The target is a DUF2508 domain-containing protein from Bacillota. Its site is a mostly helical surface, together with a short loop between two helices.

Target sequence: MNKRKQNKYSMLTEGEKLLLAIQEIQTRLICARQGFEAATDEALVDSYIFEITALQKKYDFFLKTAKEMGLTMPFRKIG

The starting binder is an antibody Fv: VH: QVQLQESGPGLVKPSETLSLTCTVSGFSVSKYNLHWVRQAPGKGLEWLGVIYLKGSTIYNTPFTSRLTISVDTSKNQFSLKLSSVTAADTAVYYCARGSGAILYHWGQGTLVTVSS VL: EIVLTQSPDFQSVTPKEKVTITCRASQSVMSFLHWYQQKPDQSPKLLIKHVSQLLSGIPSRFSGSGSGTDFTLTINSLEAEDAATYYCQQTFFLLTTFGQGTKLEIK

Predicted structure:
Amino acid sequence: MNKRKQNKYSMLTEGEKLLLAIQEIQTRLICARQGFEAATDEALVDSYIFEITALQKKYDFFLKTAKEMGLTMPFRKIG
Amino acid sequence: QVQLQESGPGLVKPSETLSLTCTVSGFSVSKYNLHWVRQAPGKGLEWLGVIYLKGSTIYNTPFTSRLTISVDTSKNQFSLKLSSVTAADTAVYYCARGSGAILYHWGQGTLVTVSS
Amino acid sequence: EIVLTQSPDFQSVTPKEKVTITCRASQSVMSFLHWYQQKPDQSPKLLIKHVSQLLSGIPSRFSGSGSGTDFTLTINSLEAEDAATYYCQQTFFLLTTFGQGTKLEIK
């Protein structure tokens, strides 16, 4: 995170930090899913499966936390 | 050129094991994700599971204790075994080749009836 | 489990009319939503991947839209050969799921 983004981040509420973390996980999941679709190497496929599994568990936890806090879930188009 | 063909018994007795083979051509079973999907008569599609390049599998939750998917690279085939079948397992069974889980190529399907 | 709910379950339509089929996901699947066509006594055929990307050889009268939880398949000028059952599928979660299907009949 560069100096300008870090200064803005430090002024955010805990809810806002959580929503940014959710958006980051969404971006990582999109990329990993696209990589999984294209992969033809055994070790790479296995690596994507582990990455997706870990990210989805984290995503599910953060979504649950955000709903408990009454936050509006961010939505992002793939595209 | 890419083709998948299911084969196996059309009739299986309750409590026995349903066993199907998918024979493929135009590609190697070792290089793609290989799926089984079924469709009960008059019903929708139900995903059963997948086998990955290295032979790791993911099975849909209801089938984790009964389903085995395996690959035979020497015959260019992959197979499904579903143990302890009941009438609820009567369906058309499809094998399919995926990019991830997107199913670009399907077999023609084979009907398996579970009946005494 | 991610549930995909299609609407309608069944529709009888006149040729050359516009048809709209919807798919609603119980959780966001982002744009990892795909559409299949299954004609009577045939295996399913992939029509559209990633919401709106038509596969090669699919007529341009088919289109897809949506994101997140709400998705639509549109057939702009229905032809007789489009009589089939249509399924949506999500692949965002490792346990992929299909919608229950929408059957289209031609009057």

Numbering is sequential along each chain. Binder residues carry VH or VL, and residues with no chain label belong to the target. At the start, VL covers Leu29, Ile30, Arg33, Ile52 and Tyr59, VH lies against the stretch from Thr40 to Ile49, and both chains reach Glu37. Every structure and effect on binding here is computed, so each is a plausible estimate and none is a measurement.

## Design 1: VL 32 and 94

With glycine in place of VL Phe32 and valine in place of VL Leu94, the design ranks lower than the start, which remains the incumbent. VL Phe32 in CDR-L1 rests on Ile30 and Arg33, and VL Leu94 in CDR-L3 on Ile52. The variant cannot be placed reliably, perhaps because both replacements remove hydrophobic surface.

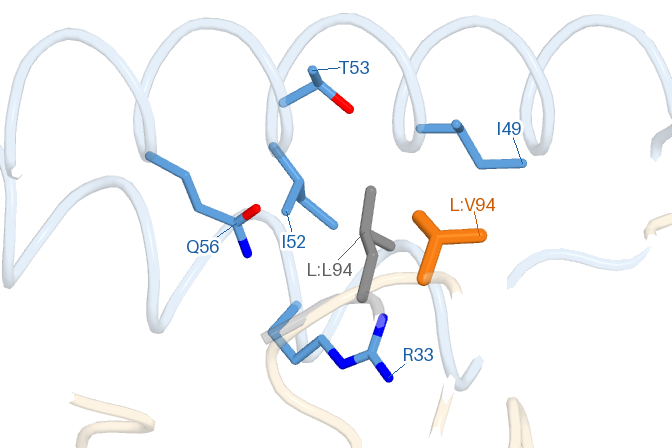
Valine (new, orange) in place of VL Leu94 (old, gray), with target Arg33, Ile49 and Ile52 in blue. In every panel, a dashed line is a polar contact in that particular model; the text goes by what most predictions agree on, which may be fewer bonds.

## Design 2: VL 31 and 94

Valine in place of VL Ser31, with isoleucine in place of VL Leu94, is predicted to be harmful. VL Ser31 has no stable contact to lose, while VL Leu94 meets Ile52. No dependable complex emerges. Isoleucine branches closer to the backbone than leucine and may fit less well, though either replacement could be responsible.

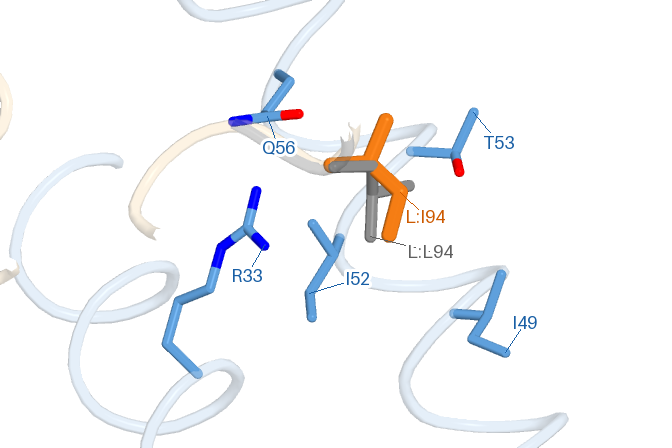
Isoleucine in place of VL Leu94, overlaid on the earlier pose near target Ile49 and Ile52.

## Design 3: VL 92 and 93

Tryptophan in place of VL Phe92 and threonine in place of VL Phe93 give a design that ranks higher and becomes the incumbent. In CDR-L3, VL Trp92 keeps the packing on Leu29 and Tyr59 and adds Ile30, although a backbone hydrogen bond to Gln56 goes. VL 93 only grazes the target before and after, and VL Leu94 gains Ile49. The larger indole plausibly covers this hydrophobic patch better, but the threonine may also contribute.

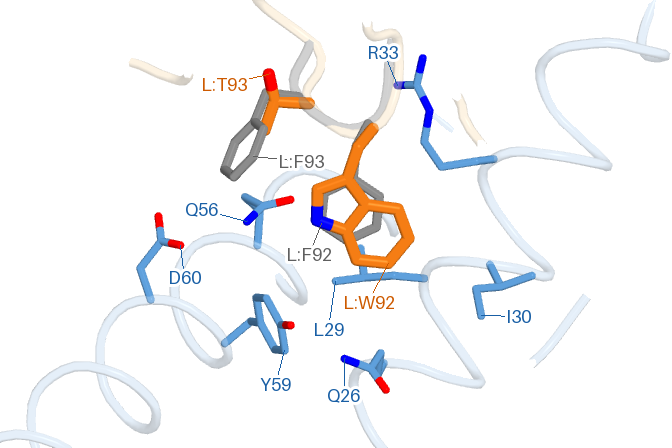
Tryptophan in place of VL Phe92 and threonine in place of VL Phe93, with target Leu29, Ile30, Gln56 and Tyr59.

## Design 4: VH 52 and 100

Methionine in place of VH Tyr52, with phenylalanine in place of VH Gly100, ranks far lower than the new incumbent. VH Tyr52 in CDR-H2 lies on Val45 and Ile49, while VH Gly100 in CDR-H3 skims Phe36 and Glu37. There may be no room for a ring where the glycine sits, but the variant's pose is too uncertain to tell.

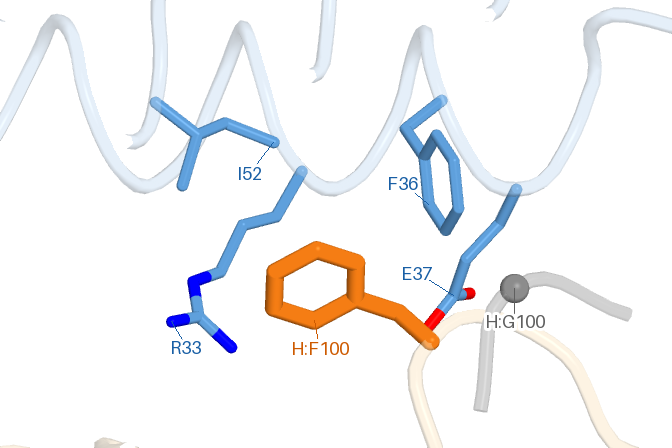
Phenylalanine in place of VH Gly100, near target Arg33, Phe36 and Glu37.

## Design 5: VH 56 and 102

Asparagine in place of VH Ser56 and histidine in place of VH Ile102 are together predicted to be harmless, and the incumbent stays. The longer amide turns a faint CDR-H2 contact with Asp46 into a hydrogen bond. In CDR-H3, histidine leans on Glu37 as isoleucine does. The added bond brings no evident net gain.

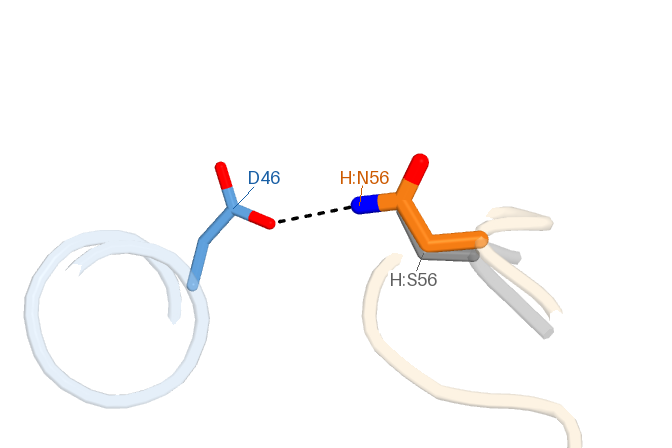
Asparagine in place of VH Ser56, beside target Asp46.

## Design 6: VH 100 and VL 94

With valine in place of VH Gly100 and isoleucine in place of VL Leu94, the design ranks far lower. The incumbent has the glycine near Phe36 and Glu37 and the leucine on Ile49 and Ile52; the variant finds no convincing position. The drop exceeds that of design 2, which shares the isoleucine, casting suspicion on VH 100, although the backgrounds differ.

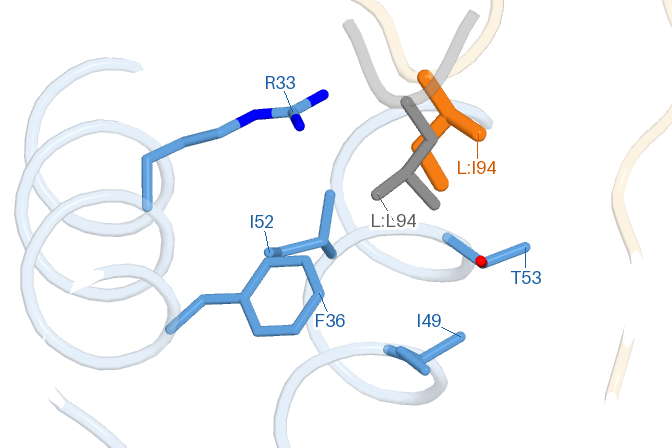
Isoleucine in place of VL Leu94, with target Phe36, Ile49 and Ile52.

## Design 7: VH 52 and 54

Phenylalanine in place of VH Tyr52, with arginine in place of VH Lys54, ranks about level and is not carried forward. The ring keeps Ile49 and trades Val45 for Phe36. Where lysine only brushes Glu42, arginine packs against it and forms a salt bridge with Asp46. VL Leu94 loses Ile49, so gains and losses may cancel.

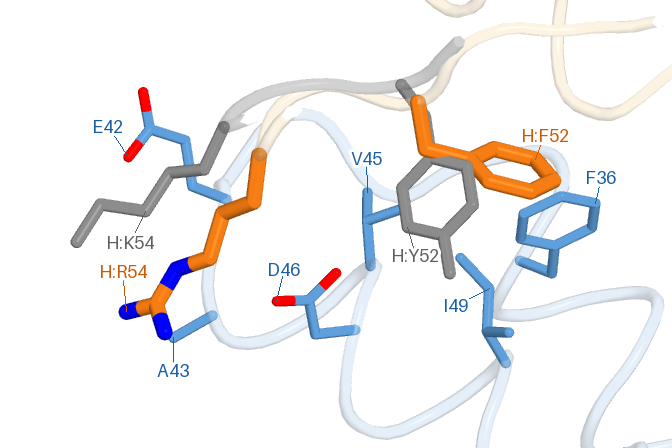
Phenylalanine in place of VH Tyr52 and arginine in place of VH Lys54, with target Phe36, Glu42, Asp46 and Ile49.

## Design 8: VH 99 and VL 92

Lysine in place of VH Ser99 and phenylalanine in place of VL Trp92 are predicted to be harmful as a pair. In CDR-H3, the serine's hydrogen bond to the Glu37 backbone gives way to simple packing. VL Phe92 keeps Leu29 and Tyr59 and makes backbone hydrogen bonds to Arg33 and Gln56, but loses Ile30, while VL Leu94 loses Ile49. This fits a preference for tryptophan without isolating it.

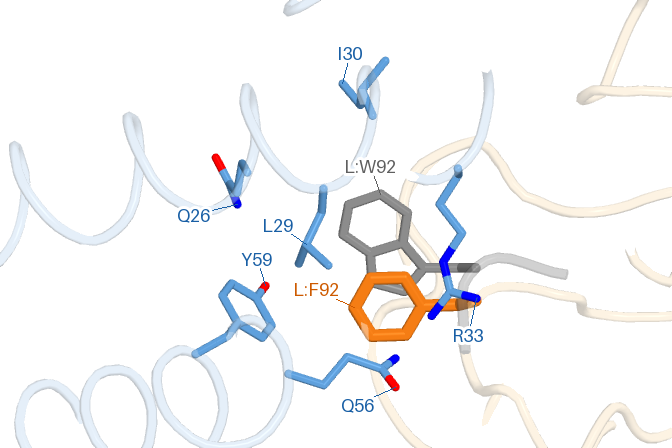
Phenylalanine in place of VL Trp92, with target Leu29, Ile30, Arg33 and Tyr59.

## Design 9: VL 30 and 94

The design with histidine in place of VL Met30 and isoleucine in place of VL Leu94 ranks lower. The flexible methionine in CDR-L1 lies against Gln26, and the leucine against Ile49 and Ile52. The new contacts cannot be read with confidence. Isoleucine has now fared poorly with three different partners, suggesting that shape matters at VL 94 as well as hydrophobicity.

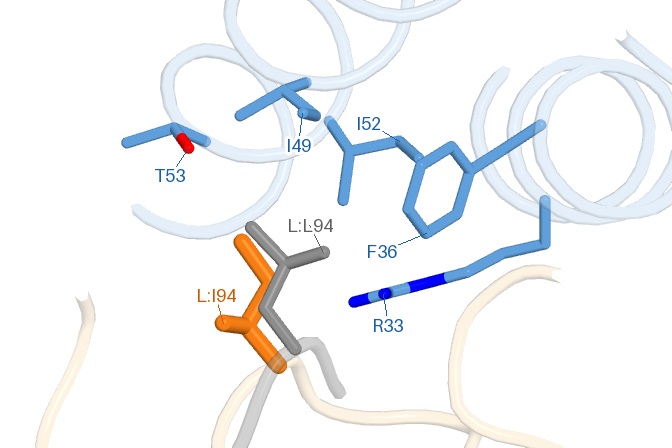
Isoleucine in place of VL Leu94, near target Arg33, Ile49 and Ile52.

## Design 10: VH 31 and VL 50

Threonine in place of VH Lys31, with arginine in place of VL His50, is predicted to be harmful. CDR-H1 loses a glancing contact with Thr40. In CDR-L2, the histidine's hydrogen bond to Glu37 becomes a salt bridge, and the arginine also meets Gln34. VH Lys54 gains Asp46, but VH Tyr52 loses Val45 and VL Leu94 loses Ile49. The charge pair may not repay the lost hydrophobic packing.

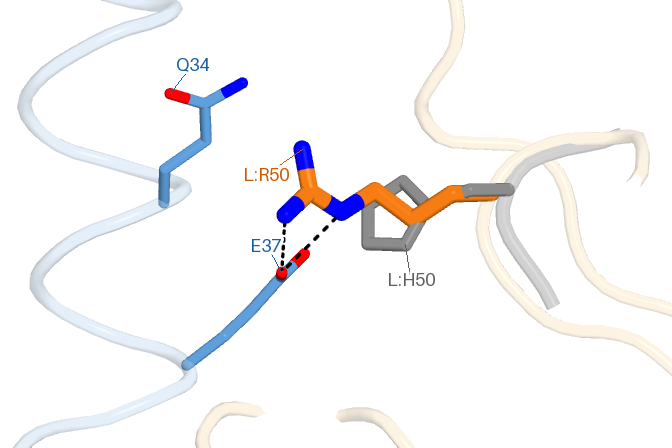
Arginine in place of VL His50, beside target Gln34 and Glu37.

## Design 11: VH 99 and VL 32

With tyrosine in place of VH Ser99 and histidine in place of VL Phe32, the design ranks far lower. In the incumbent, the serine bonds to the Glu37 backbone and the phenylalanine spans Ile30, Arg33 and Gln34. The variant has no trustworthy pose. Tyrosine may be too bulky to keep that bond, and histidine too polar to cover Ile30.

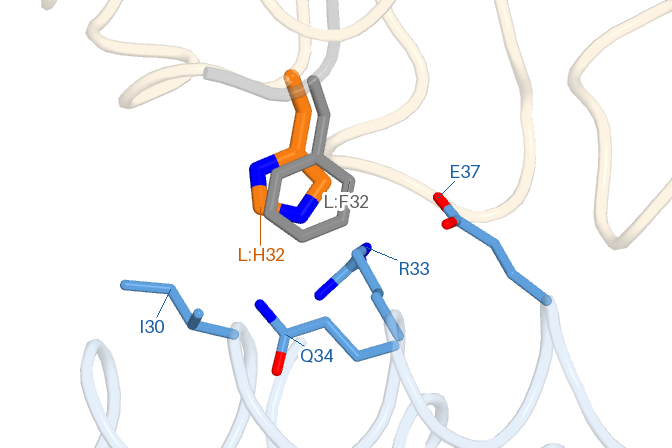
Histidine in place of VL Phe32, with target Ile30, Arg33 and Gln34.

## Design 12: VH 53 and VL 94

Isoleucine in place of VH Leu53, paired with aspartate in place of VL Leu94, ranks lower. VH Leu53 in CDR-H2 nestles against Asp41, Glu42 and Val45, and VL Leu94 against Ile49 and Ile52. The variant's placement is unresolved. A carboxylate is probably costly beside two target isoleucines, and the altered branching at VH 53 may add to the cost.

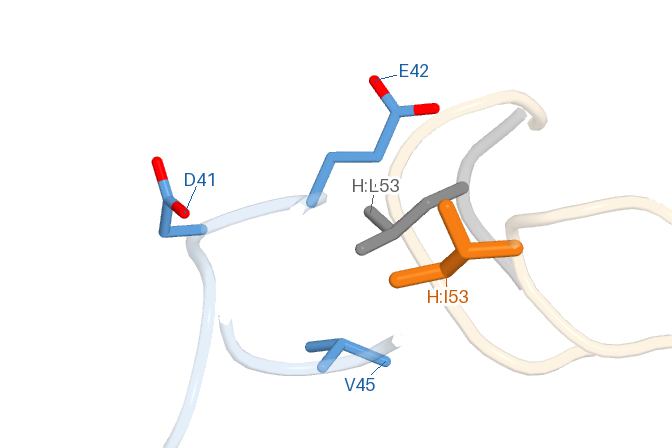
Isoleucine in place of VH Leu53, with target Asp41, Glu42 and Val45.

## Design 13: VH 58 and VL 91

Valine in place of VH Ile58 and glutamine in place of VL Thr91 are together predicted to be very harmful. VH Ile58 in CDR-H2 just reaches Ile49, and VL Thr91 in CDR-L3 makes a backbone hydrogen bond to Arg33. No reliable complex results. Glutamine could in principle keep a backbone bond, so the contacts do not explain so large a drop.

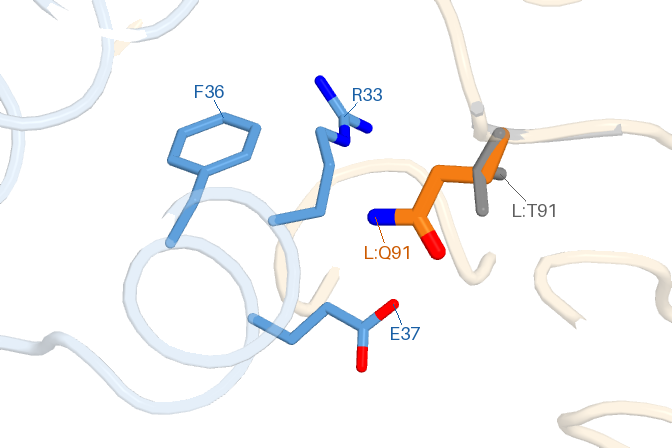
Glutamine in place of VL Thr91, overlaid on the earlier pose near target Arg33, Phe36 and Glu37.

## Design 14: VL 92 and 94

Leucine in place of VL Trp92 and asparagine in place of VL Leu94 yield a design that ranks far lower. The incumbent's tryptophan covers Leu29, Ile30 and Tyr59, and its leucine Ile49 and Ile52. Shrinking one and making the other polar probably weakens both hydrophobic anchors of CDR-L3, and the pose becomes uncertain.

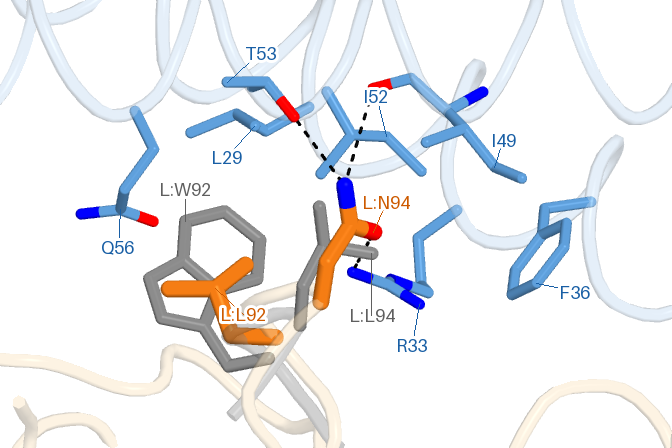
Leucine in place of VL Trp92 and asparagine in place of VL Leu94, with target Leu29, Arg33, Ile49 and Ile52.

## Design 15: VH 52 and 56

With alanine in place of VH Tyr52 and arginine in place of VH Ser56, the design ranks far higher and becomes the incumbent. Where serine hardly reaches Asp46, VH Arg56 forms a salt bridge with it and lays its long side chain against Ile49 and Phe50. VH Ala52 keeps only a light touch on Val45 and Ile49, and VL Leu94 loses Ile49. Arginine suits an acid bordered by hydrophobic residues, and removing the tyrosine may give it room, but neither replacement is tested alone.

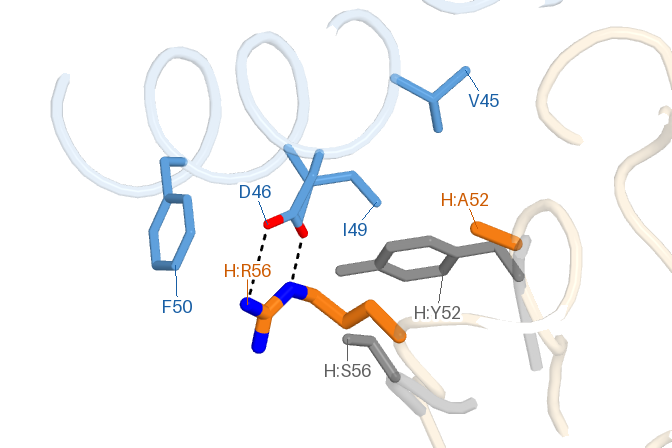
Arginine in place of VH Ser56 and alanine in place of VH Tyr52, with target Val45, Asp46, Ile49 and Phe50.

## Design 16: VH 54 and VL 28

Serine in place of VH Lys54, with leucine in place of VL Ser28, is predicted to be helpful, and both carry forward. VH Ser54 retains the packing on Glu42 and adds a hydrogen bond to Asp46. In CDR-L1, where VL Ser28 makes no lasting contact, leucine reaches Phe75, and VL Met30 gains Ile30. The benefit could come from either end of the interface, or both.

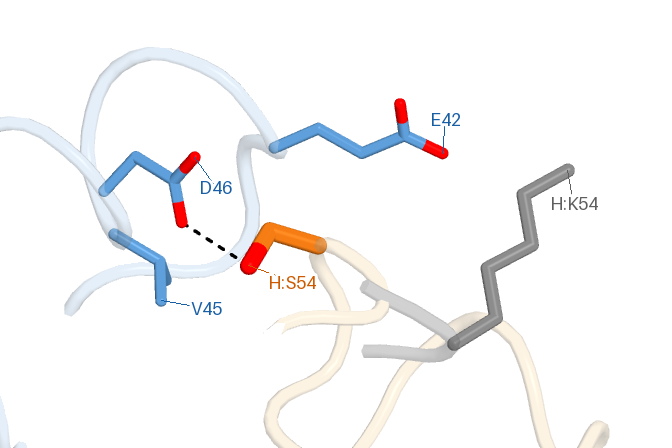
Serine in place of VH Lys54, with the old binder overlaid on the new pose near target Glu42, Val45 and Asp46.

## Design 17: VH 54 and VL 94

Glutamine in place of VH Ser54, with asparagine in place of VL Leu94, ranks far lower than the new incumbent. Glutamine loses the bond to Asp46 and only skims Glu42. Asparagine exchanges the leucine's packing on Phe36 and Ile52 for hydrogen bonds to Arg33 and Thr53, which apparently do not make up for the losses.

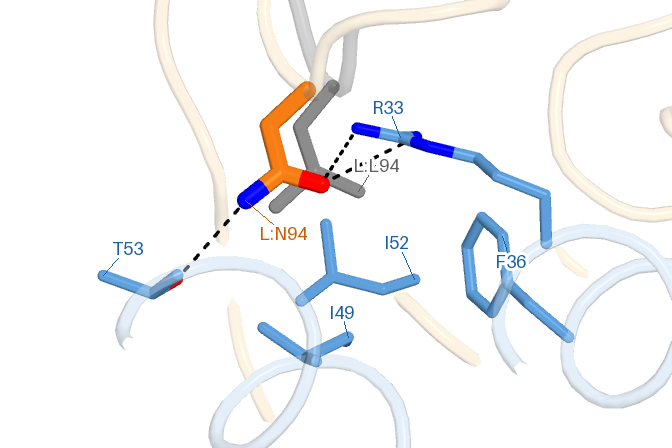
Asparagine in place of VL Leu94, with target Arg33, Phe36, Ile52 and Thr53.

## Design 18: VH 54 and 100

Threonine in place of VH Ser54 and aspartate in place of VH Gly100 are jointly predicted to be very harmful. The pose shifts: threonine loses the Asp46 bond and lies on Thr40, Asp41, Glu42 and Val45, while VH Leu53 gives up the first three. Where glycine grazes Phe36 and Glu37, aspartate makes a backbone hydrogen bond to Glu37 but brings two negative charges close. VH Asn33 gains a bond to Glu37, VH Ala52 meets Phe36 and VH Arg56 meets Val45, yet repulsion and the rearranged CDR-H2 contacts plausibly outweigh these.

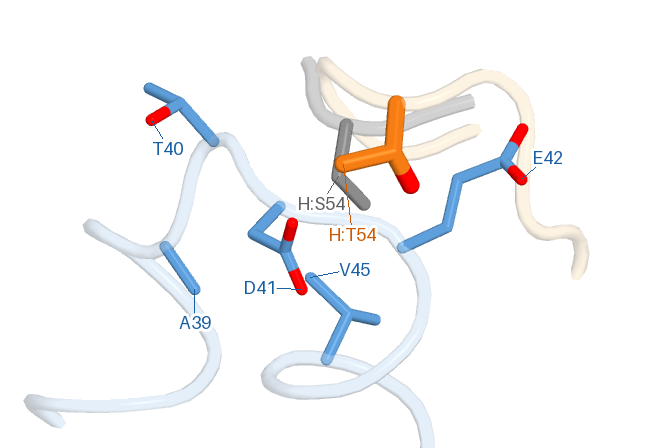
Threonine in place of VH Ser54, with the old binder overlaid on the new pose near target Thr40, Asp41, Glu42 and Val45.

## What the predictions favor

Design 16 is the best overall and ranks far higher than the start. It carries six replacements: VH Ala52, VH Ser54, VH Arg56, VL Leu28, VL Trp92 and VL Thr93. Its interface is predicted with confidence.

Final sequence: VH: QVQLQESGPGLVKPSETLSLTCTVSGFSVSKYNLHWVRQAPGKGLEWLGVIALSGRTIYNTPFTSRLTISVDTSKNQFSLKLSSVTAADTAVYYCARGSGAILYHWGQGTLVTVSS VL: EIVLTQSPDFQSVTPKEKVTITCRASQLVMSFLHWYQQKPDQSPKLLIKHVSQLLSGIPSRFSGSGSGTDFTLTINSLEAEDAATYYCQQTWTLLTTFGQGTKLEIK

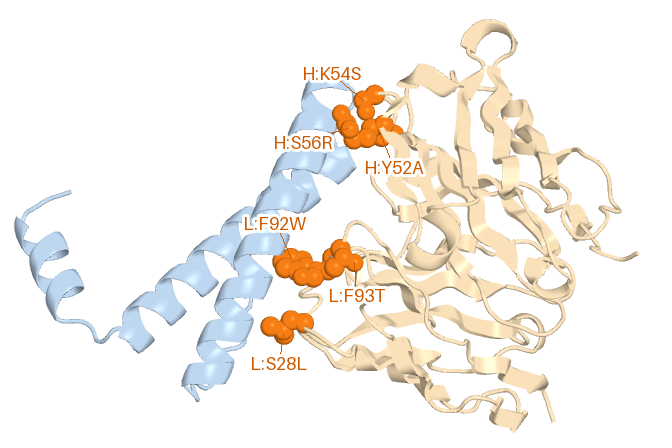
The final complex, with the target pale blue, the binder pale orange and side chains that differ from the start as orange spheres.

On VL, the predictions favor broad hydrophobic coverage. That means tryptophan at VL 92 over Leu29, Ile30, Arg33 and Tyr59, phenylalanine at VL 32 over Ile30, Arg33 and Gln34, and leucine at VL 94 against Phe36 and Ile52. VL Met30 and VL Leu28 extend the surface to Gln26 and Phe75. Between the chains, Glu37 takes a hydrogen bond from VL His50 and packing from VH Ile102.

On VH, they favor a CDR-H2 matched to a mixed acidic and hydrophobic surface. Arginine at VH 56, paired with alanine at VH 52, engages Asp46, Ile49 and Phe50, and serine at VH 54 also bonds to Asp46. VH Leu53 covers the target loop and Val45, and VH Ile58 rests on Ile49.

The predictions argue against disturbing VL Leu94 or VH Gly100: every design that replaces either ranks lower, and far lower for the glycine. They also disfavor smaller or more polar residues at VL 32, smaller ones at VL 92, longer ones at VH 99 or VL 91, and an acid beside Glu37. New polar bonds alone do not ensure a higher rank. Because all replacements come in pairs, each of these preferences is an inference, firmest where it recurs with different partners.